The target was a lipocalin-like domain-containing protein from Bacteroidota, with the sequence: MIRQIQFILLSISFFAITSCADSGPYEDENLDPDLIGEWQEQTTDDRREVITFDSEGRSAFFYLNVVTGVIEGQYQPMEWYTINNYLHQISQSAGVFVSEYDVTDSILTLDSGTPIAFIKQ

The starting design was a minibinder of 73 residues: MLVDEFEIKVKGEWLKVEIWLDSEYGQHEVLAYEDTEDGEYEVALKIYNPAKNENGEVDIEDVKYLIRRYFGD

Folding the sequences together gives this model.
Amino acid sequence: MIRQIQFILLSISFFAITSCADSGPYEDENLDPDLIGEWQEQTTDDRREVITFDSEGRSAFFYLNVVTGVIEGQYQPMEWYTINNYLHQISQSAGVFVSEYDVTDSILTLDSGTPIAFIKQ
Amino acid sequence: MLVDEFEIKVKGEWLKVEIWLDSEYGQHEVLAYEDTEDGEYEVALKIYNPAKNENGEVDIEDVKYLIRRYFGD
């Protein structure tokens, strides 16, 4: 639609008073390089959460049964970014998920009420 | 339990926003509603565990930022 293209260009110009391209419309978003990769839930359970983050702001999670090697759930594609110590994952079908995060020595801790640790693969 | 509510205008449309505390799990959830033609509100966005400010309360400015970002405002 012609109006959508023109509106997008105006929005870019408005936020390009300083700089526009890589961080989206607001200044504090980051793609923390410490998060980039694949992370498996640190648990004794056979069924484990796996989360991925790439350098293009794409994230996904799924459940893996580490005994059978079978993915037990649907792949959940998301957009991701960080602001300070908060990880934001955005799903157009499921909503926005926010967690406090810490990455230390290849261990990712996500806390949205109960801390969960992940090991970098 | 409802702990806060407000309205926000995004791309020319008013959204009603509610912030809830789930006392069973101790987590906050944000619900953004849009008005439908029949006068009912429908959930257009849910935010799970929004960021907290220095007082441990939901950071309203972060919630507003997320809503605008989600809808492309």

The site lay on the target's strands from Glu79 to Glu100, flanked by loops bearing Tyr26, Glu29 and Ser112. The binder's fourth strand paired with the backbone of target Val96 and Val98, while its helix presented Tyr65, Leu66, Arg69 and Tyr70 to a mixed acidic and nonpolar surface. All structures and binding effects described here were computed, not measured in a laboratory. Each mutant was made from the best design so far, called the parent, and compared with it.

The first mutant, R69V, replaced a helix arginine that formed salt bridges with target Glu29 and Glu79 and lay against Tyr81 and Ile90. The replacement was likely a severe setback. No reliable bound arrangement emerged, perhaps because valine had neither the charge nor the reach to engage the glutamates.

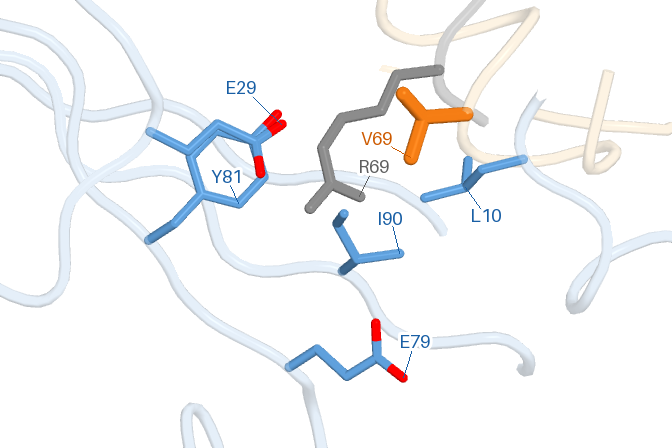
R69V, with the old side chain in gray, the new one in orange, and target residues including Glu29, Glu79, Tyr81 and Ile90 in blue. The close-ups each come from a single predicted structure, whose polar contacts are dashed; the text follows the consensus of the predictions, so the two can differ.

Q27L removed a third-strand glutamine that hydrogen-bonded to the backbone of target Ser112. In this mutant, the binder's predicted hold was essentially unchanged. Leucine only grazed Ser112 and Gly113, suggesting that the bond had contributed little. The parent was retained.

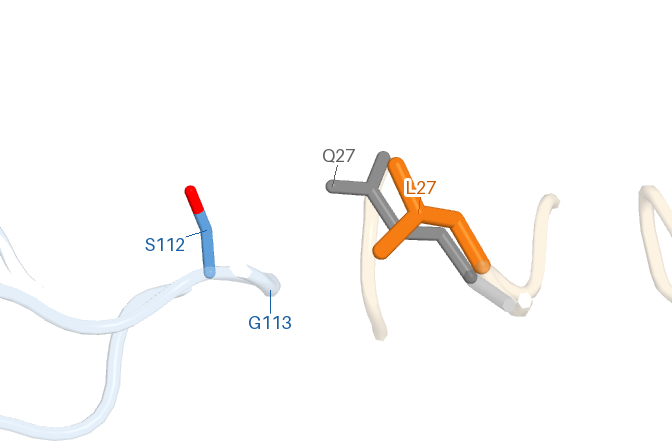
Q27L beside target Ser112 and Gly113.

N49K altered the fourth strand, where asparagine bonded to the backbone of target Val98 and touched Ser112. Relative to the parent, it weakened the modelled association. Lysine rested against both residues and bonded instead to the backbone of target Asp111, which may not have repaid the cost of partly burying a charge.

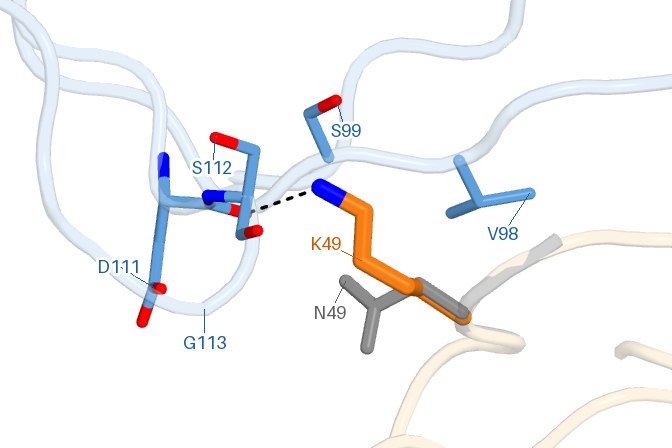
N49K with target Val98, Asp111 and Ser112.

N49I exchanged the same asparagine, and its bond to target Val98, for a branched hydrocarbon side chain. For the complex, this was computed to be an affinity-enhancing change, and the mutant became the parent. Isoleucine packed against Val98 and the binder shifted, bringing its Pro50 onto target Val98 and Ser112 and its Arg69 onto target Tyr26, while its Ala51 and Leu66 lost packing. A compact nonpolar group probably suited the valine, although the repositioning may also have helped.

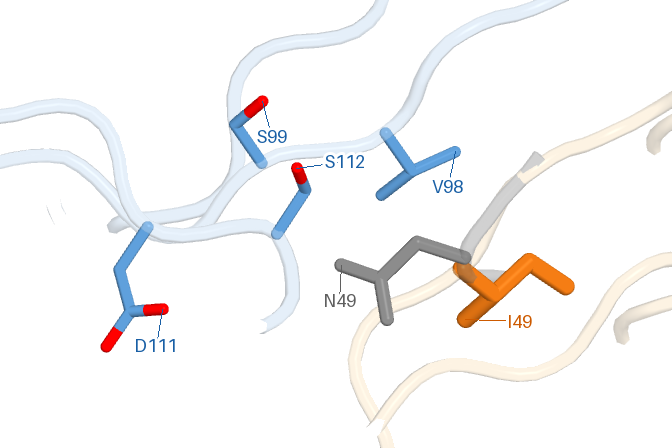
N49I with target Val98, Ser99, Asp111 and Ser112.

Two replacements were then made in the helix: L66A/R69E. Leu66 only brushed target Tyr81, His88 and Val98, whereas Arg69 bridged the two glutamates. The predicted outcome for binding was a steep decline. The binder could not be placed with confidence. Repulsion between the new carboxylate and the target's acids was a plausible cause, though the alanine's share could not be separated.

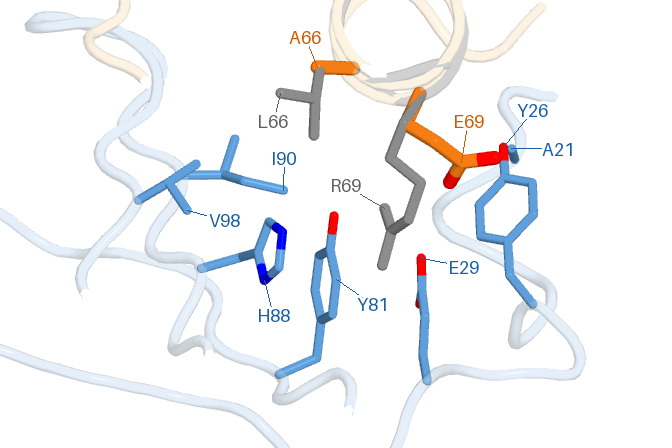
L66A/R69E laid onto the parent's pose, near target Glu29, Tyr81, His88 and Val98.

R69G stripped away the side chain that spanned target Tyr26, Glu29, Glu79, Tyr81 and Ile90. What it did to predicted binding was weaken it greatly. Glycine made no lasting contact, the binder moved, and its Leu45 left target Gly95. Besides forfeiting the salt bridges, glycine may have loosened the helix.

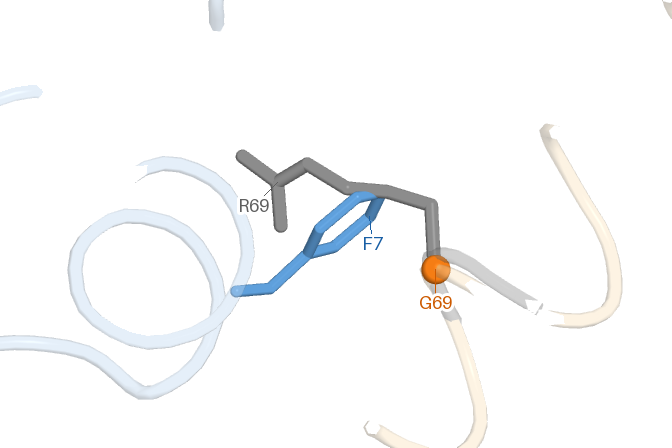
R69G with target Phe7, the parent laid onto the mutant's pose.

R69Y put a neutral aromatic ring in place of the same salt-bridging arginine. This was likely a major setback. Tyrosine hydrogen-bonded to target Glu29 in a shifted complex, binder Tyr65 lost its own bond to that residue, and binder Tyr70 turned from target Gln92 to Tyr81 and His88. Bulk and hydrogen bonding apparently could not stand in for the charged group.

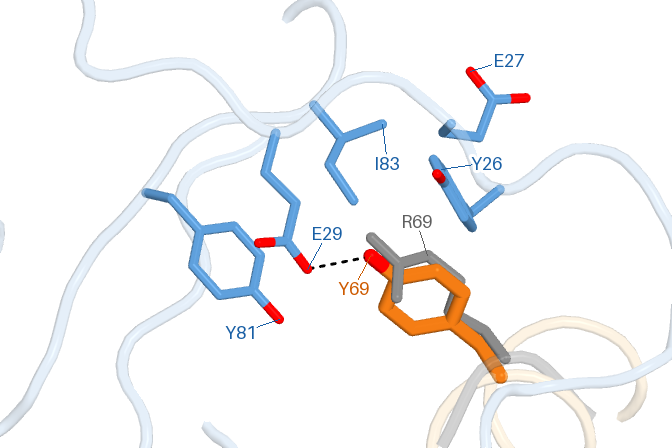
R69Y with target Tyr26, Glu29, Tyr81 and Ile83, the parent laid onto the mutant's pose.

L45I/I49Y changed two fourth-strand residues, which rested on target Gly95 and Val98 respectively. In this mutant, the binder's modelled hold was much weaker. Yet Ile45 touched target Val96, Tyr49 still met Val98, and binder Leu66 gained contact with target His88, so the contacts offered no clear explanation. The ring may have been too large for position 49, but neither replacement was examined alone.

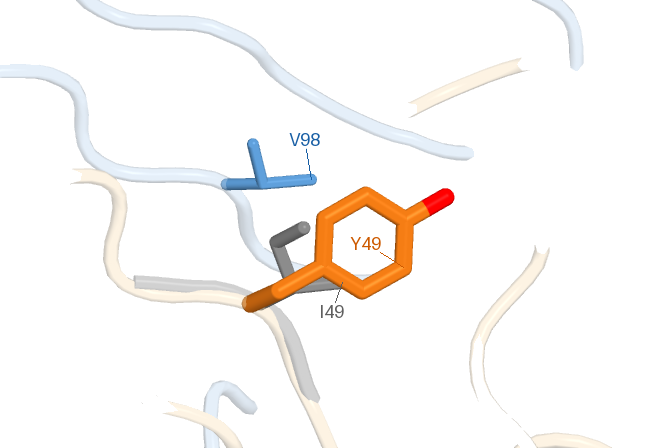
I49Y, from L45I/I49Y, beside target Val98.

Y48F removed the hydroxyl from a residue whose backbone paired with target Val96 and Val98 and whose ring lay on Phe97. Relative to the parent, it did not appreciably alter the predicted association, and it was not kept. Phenylalanine preserved all these contacts, none of which appeared to need the hydroxyl.

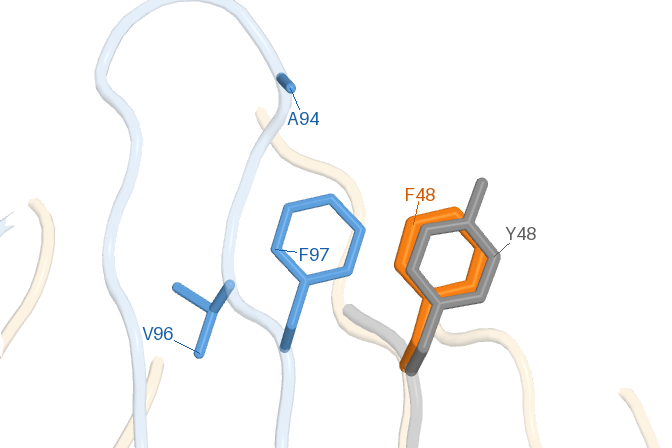
Y48F with target Ala94, Val96 and Phe97.

Y25K/G26N altered the entrance to the binder's third strand. Both old residues skimmed target Ser112 and Gly113, and the tyrosine also brushed Thr114. For the complex, the pair was predicted to be affinity-enhancing, and it was carried forward alongside N49I. Lys25 remained a glancing contact, while Asn26 settled against Gly113. Closer packing on this target loop may have supplied the gain, but neither replacement could be credited individually.

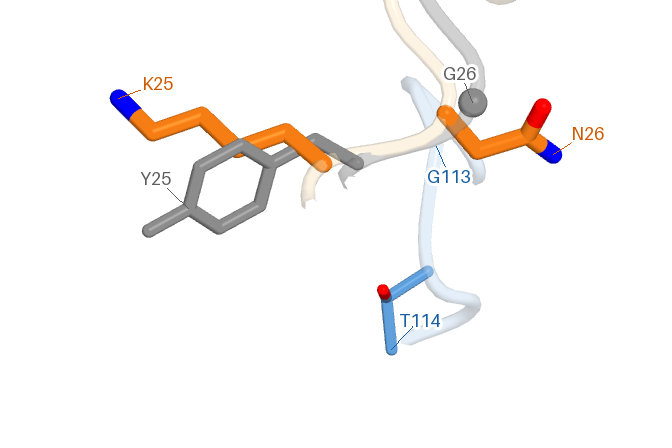
Y25K/G26N beside target Gly113 and Thr114.

A double change was made to the new parent: P50L/R69H. The proline lay on target Val98 and Ser112, and the arginine still joined Glu29 and Glu79. The computed outcome was a sharp decline in binding. Leu50 gained a backbone bond to Val98 and touched target Ser99, while His69 met target Tyr26, Tyr81 and Ile83 without forming a salt bridge. The binder shifted, and its Gln27 and Ile49 lost their partners. A short, largely neutral histidine probably served the acidic patch poorly, though the leucine may also have been costly.

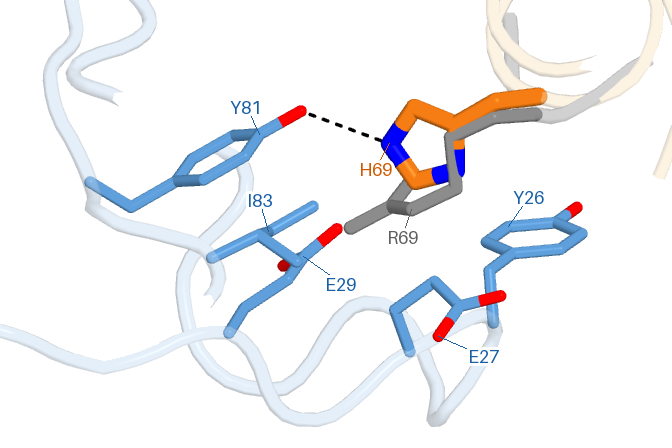
R69H, from P50L/R69H, with target Tyr26, Glu29, Tyr81 and Ile83, the parent laid onto the mutant's pose.

Y48F was tried again in this parent, where the tyrosine still paired with target Val96 and Val98 and leaned on Phe97. Its effect on predicted binding was to leave it about as it was. The same contacts survived, again suggesting a dispensable hydroxyl, and the parent kept its tyrosine.

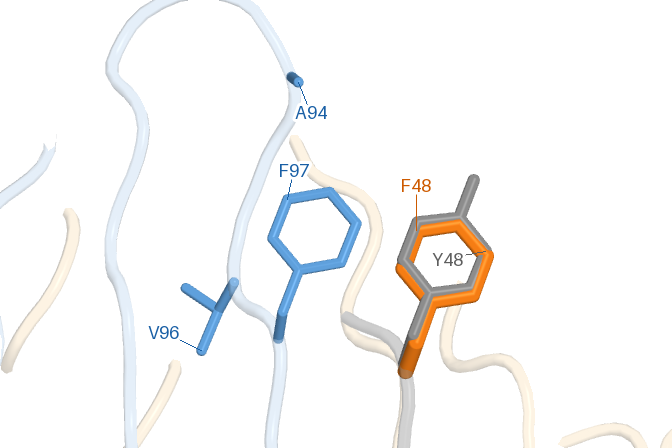
Y48F in the later parent, with target Ala94, Val96 and Phe97.

P50M replaced only the proline that sat against target Val98 and Ser112. It was likely a large setback. Methionine, which has the amide hydrogen that proline lacks, made a backbone bond to Val98 and reached target Glu100, Asp111 and Ser112. Elsewhere, however, binder Asn26 left target Gly113, and binder Gln27 and Tyr70 each lost a hydrogen bond. Proline's rigidity may have maintained a strand shape that served the wider interface better than the added local contacts did.

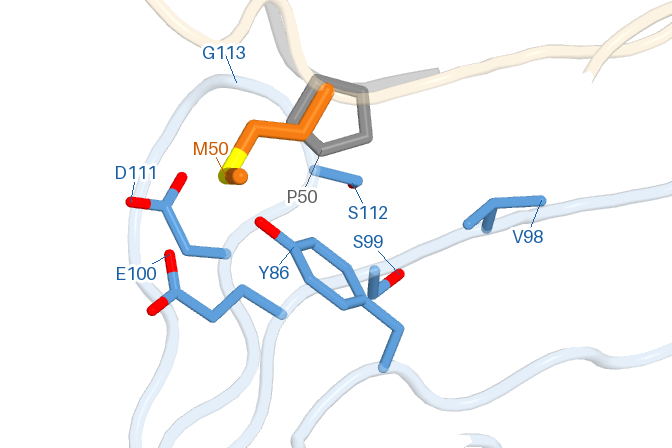
P50M with target Val98, Glu100, Asp111 and Ser112.

L45A shortened a leucine that by now made only slight contact with target Gly95 and Val96. In this mutant, the binder's expected hold was about the same, and the parent stood. Alanine had no steady partner, binder Tyr70 gained contacts with target Gln92 and Gly95, and binder Gln27 lost a bond to target Ser112. The leucine's bulk seemed to matter little.

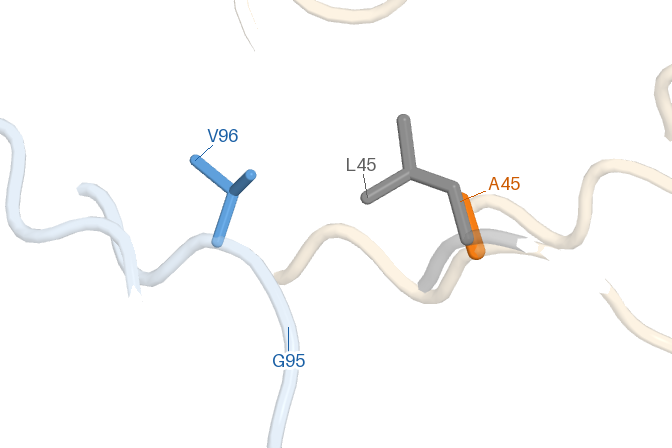
L45A beside target Gly95 and Val96.

L45R/D73A changed that same peripheral leucine together with the binder's terminal aspartate, which had no stable contact with the target. Relative to the parent, the pair greatly weakened the predicted association. No dependable complex was obtained, a result the old contacts did not explain. Both replacements made the binder more positive, but the fault could not be assigned to either.

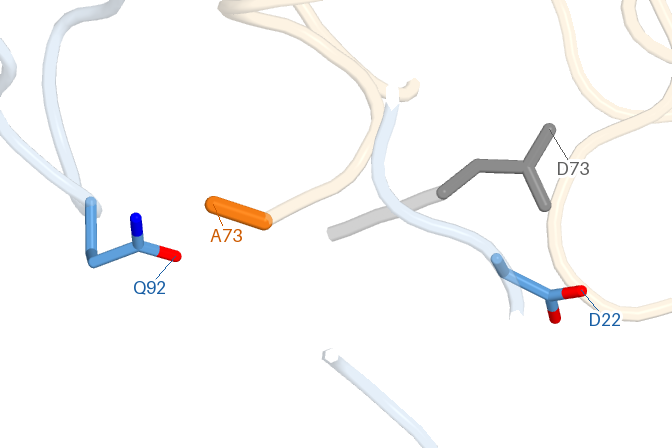
D73A, from L45R/D73A, laid onto the parent's pose near target Asp22 and Gln92.

Y70H replaced a helix tyrosine that lay against target Ile90, Gln92 and Val96 and bonded to the Gln92 backbone. For the complex, it was modelled as a roughly affinity-neutral change and was not adopted. Histidine made no persistent contact, and binder Arg69 lost target Glu79 and Ile90. Binder Gln27 also lost a bond to target Ser112, while binder Asn26 gained one to the backbone of target Gly113. That gain may have compensated in part, but the contacts did not fully account for the tolerance.

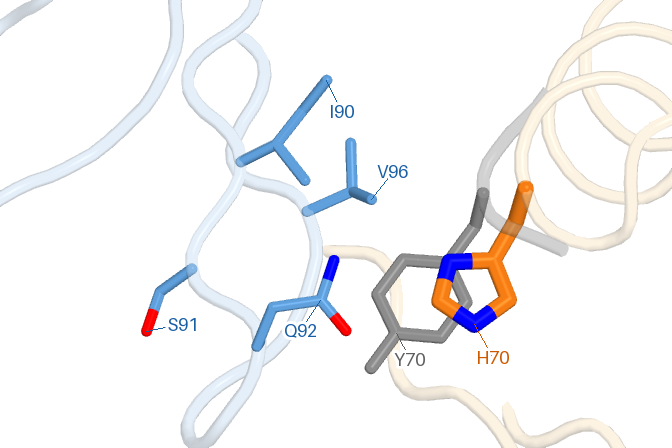
Y70H with target Ile90, Ser91, Gln92 and Val96.

Strand and helix were changed together in Y48D/R69I, which removed the ring lying on target Phe97 and the cation bridging Glu29 and Glu79. The predicted outcome was a heavy loss of binding. No trustworthy placement was found. Losing the arginine could have sufficed, given the other mutants at that position, so the cost of the aspartate remained unknown.

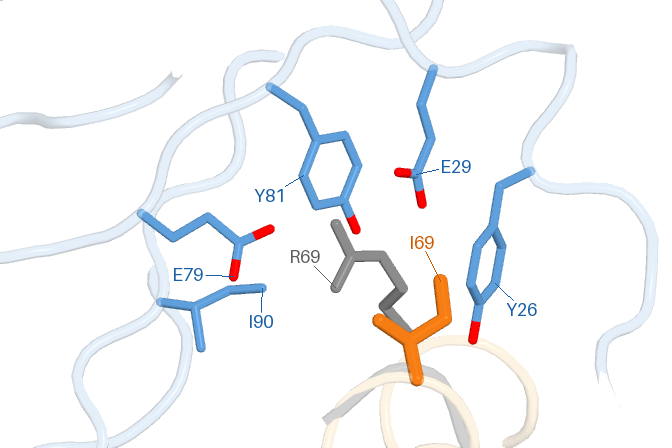
R69I, from Y48D/R69I, laid onto the parent's pose near target Tyr26, Glu29, Glu79, Tyr81 and Ile90.

R69K substituted another cation for the arginine that engaged both target glutamates along with Tyr26, Tyr81 and Ile90. What it did to computed binding was weaken it, though less drastically than the other replacements there. Lysine kept the Glu29 salt bridge and the Tyr81 contact but missed the rest. Binder Tyr65 also left target Ile83, and binder Gln27 lost a bond to target Ser112. Charge thus seemed to supply part of arginine's value, and its longer reach and flat guanidinium group the remainder.

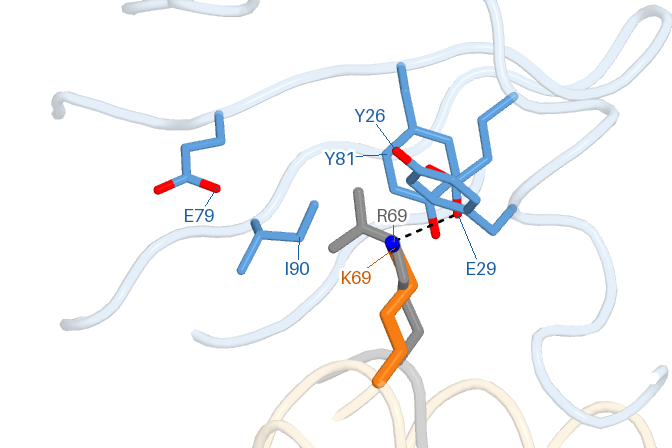
R69K with target Tyr26, Glu29, Glu79, Tyr81 and Ile90.

The best design overall carried Y25K/G26N/N49I. Its interface was confidently modelled, and it was predicted to bind far better than the starting design. Its sequence was: MLVDEFEIKVKGEWLKVEIWLDSEKNQHEVLAYEDTEDGEYEVALKIYIPAKNENGEVDIEDVKYLIRRYFGD

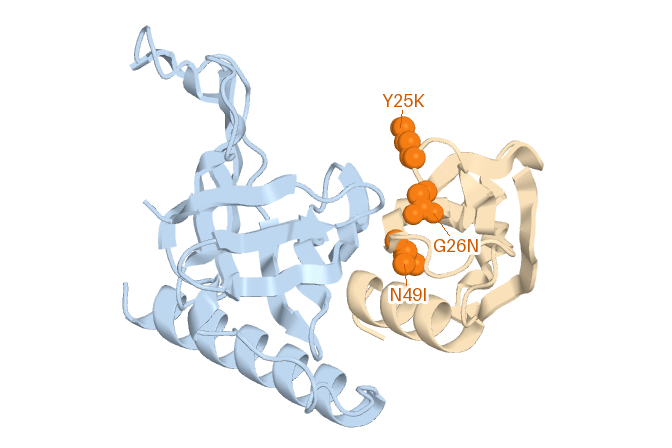
The final complex, with the target in pale blue, the binder in pale orange, and the side chains of Y25K/G26N/N49I as orange spheres.

Above all, the predictions favored arginine at binder position 69, where it could pair with target Glu29 and Glu79 while packing among Tyr26, Tyr81 and Ile90. Binder Tyr65 and Lys52 added contacts with target Glu29 and Tyr86 respectively, but were never varied. The other main element was the binder strand from Lys46 to Pro50, laid along target Val96 and Val98. Here the models favored a compact nonpolar side chain at 49 and proline at 50, and accepted either tyrosine or phenylalanine at 48 against target Phe97. Beside the target loop at Gly113, they preferred binder Lys25 and Asn26 as a pair.

Leucine at binder position 27, alanine at 45 and histidine at 70 were tolerated without gain. The predictions argued against every replacement tried for Arg69, even lysine, and against lysine at 49, methionine at 50, and the combinations L45I/I49Y and L45R/D73A.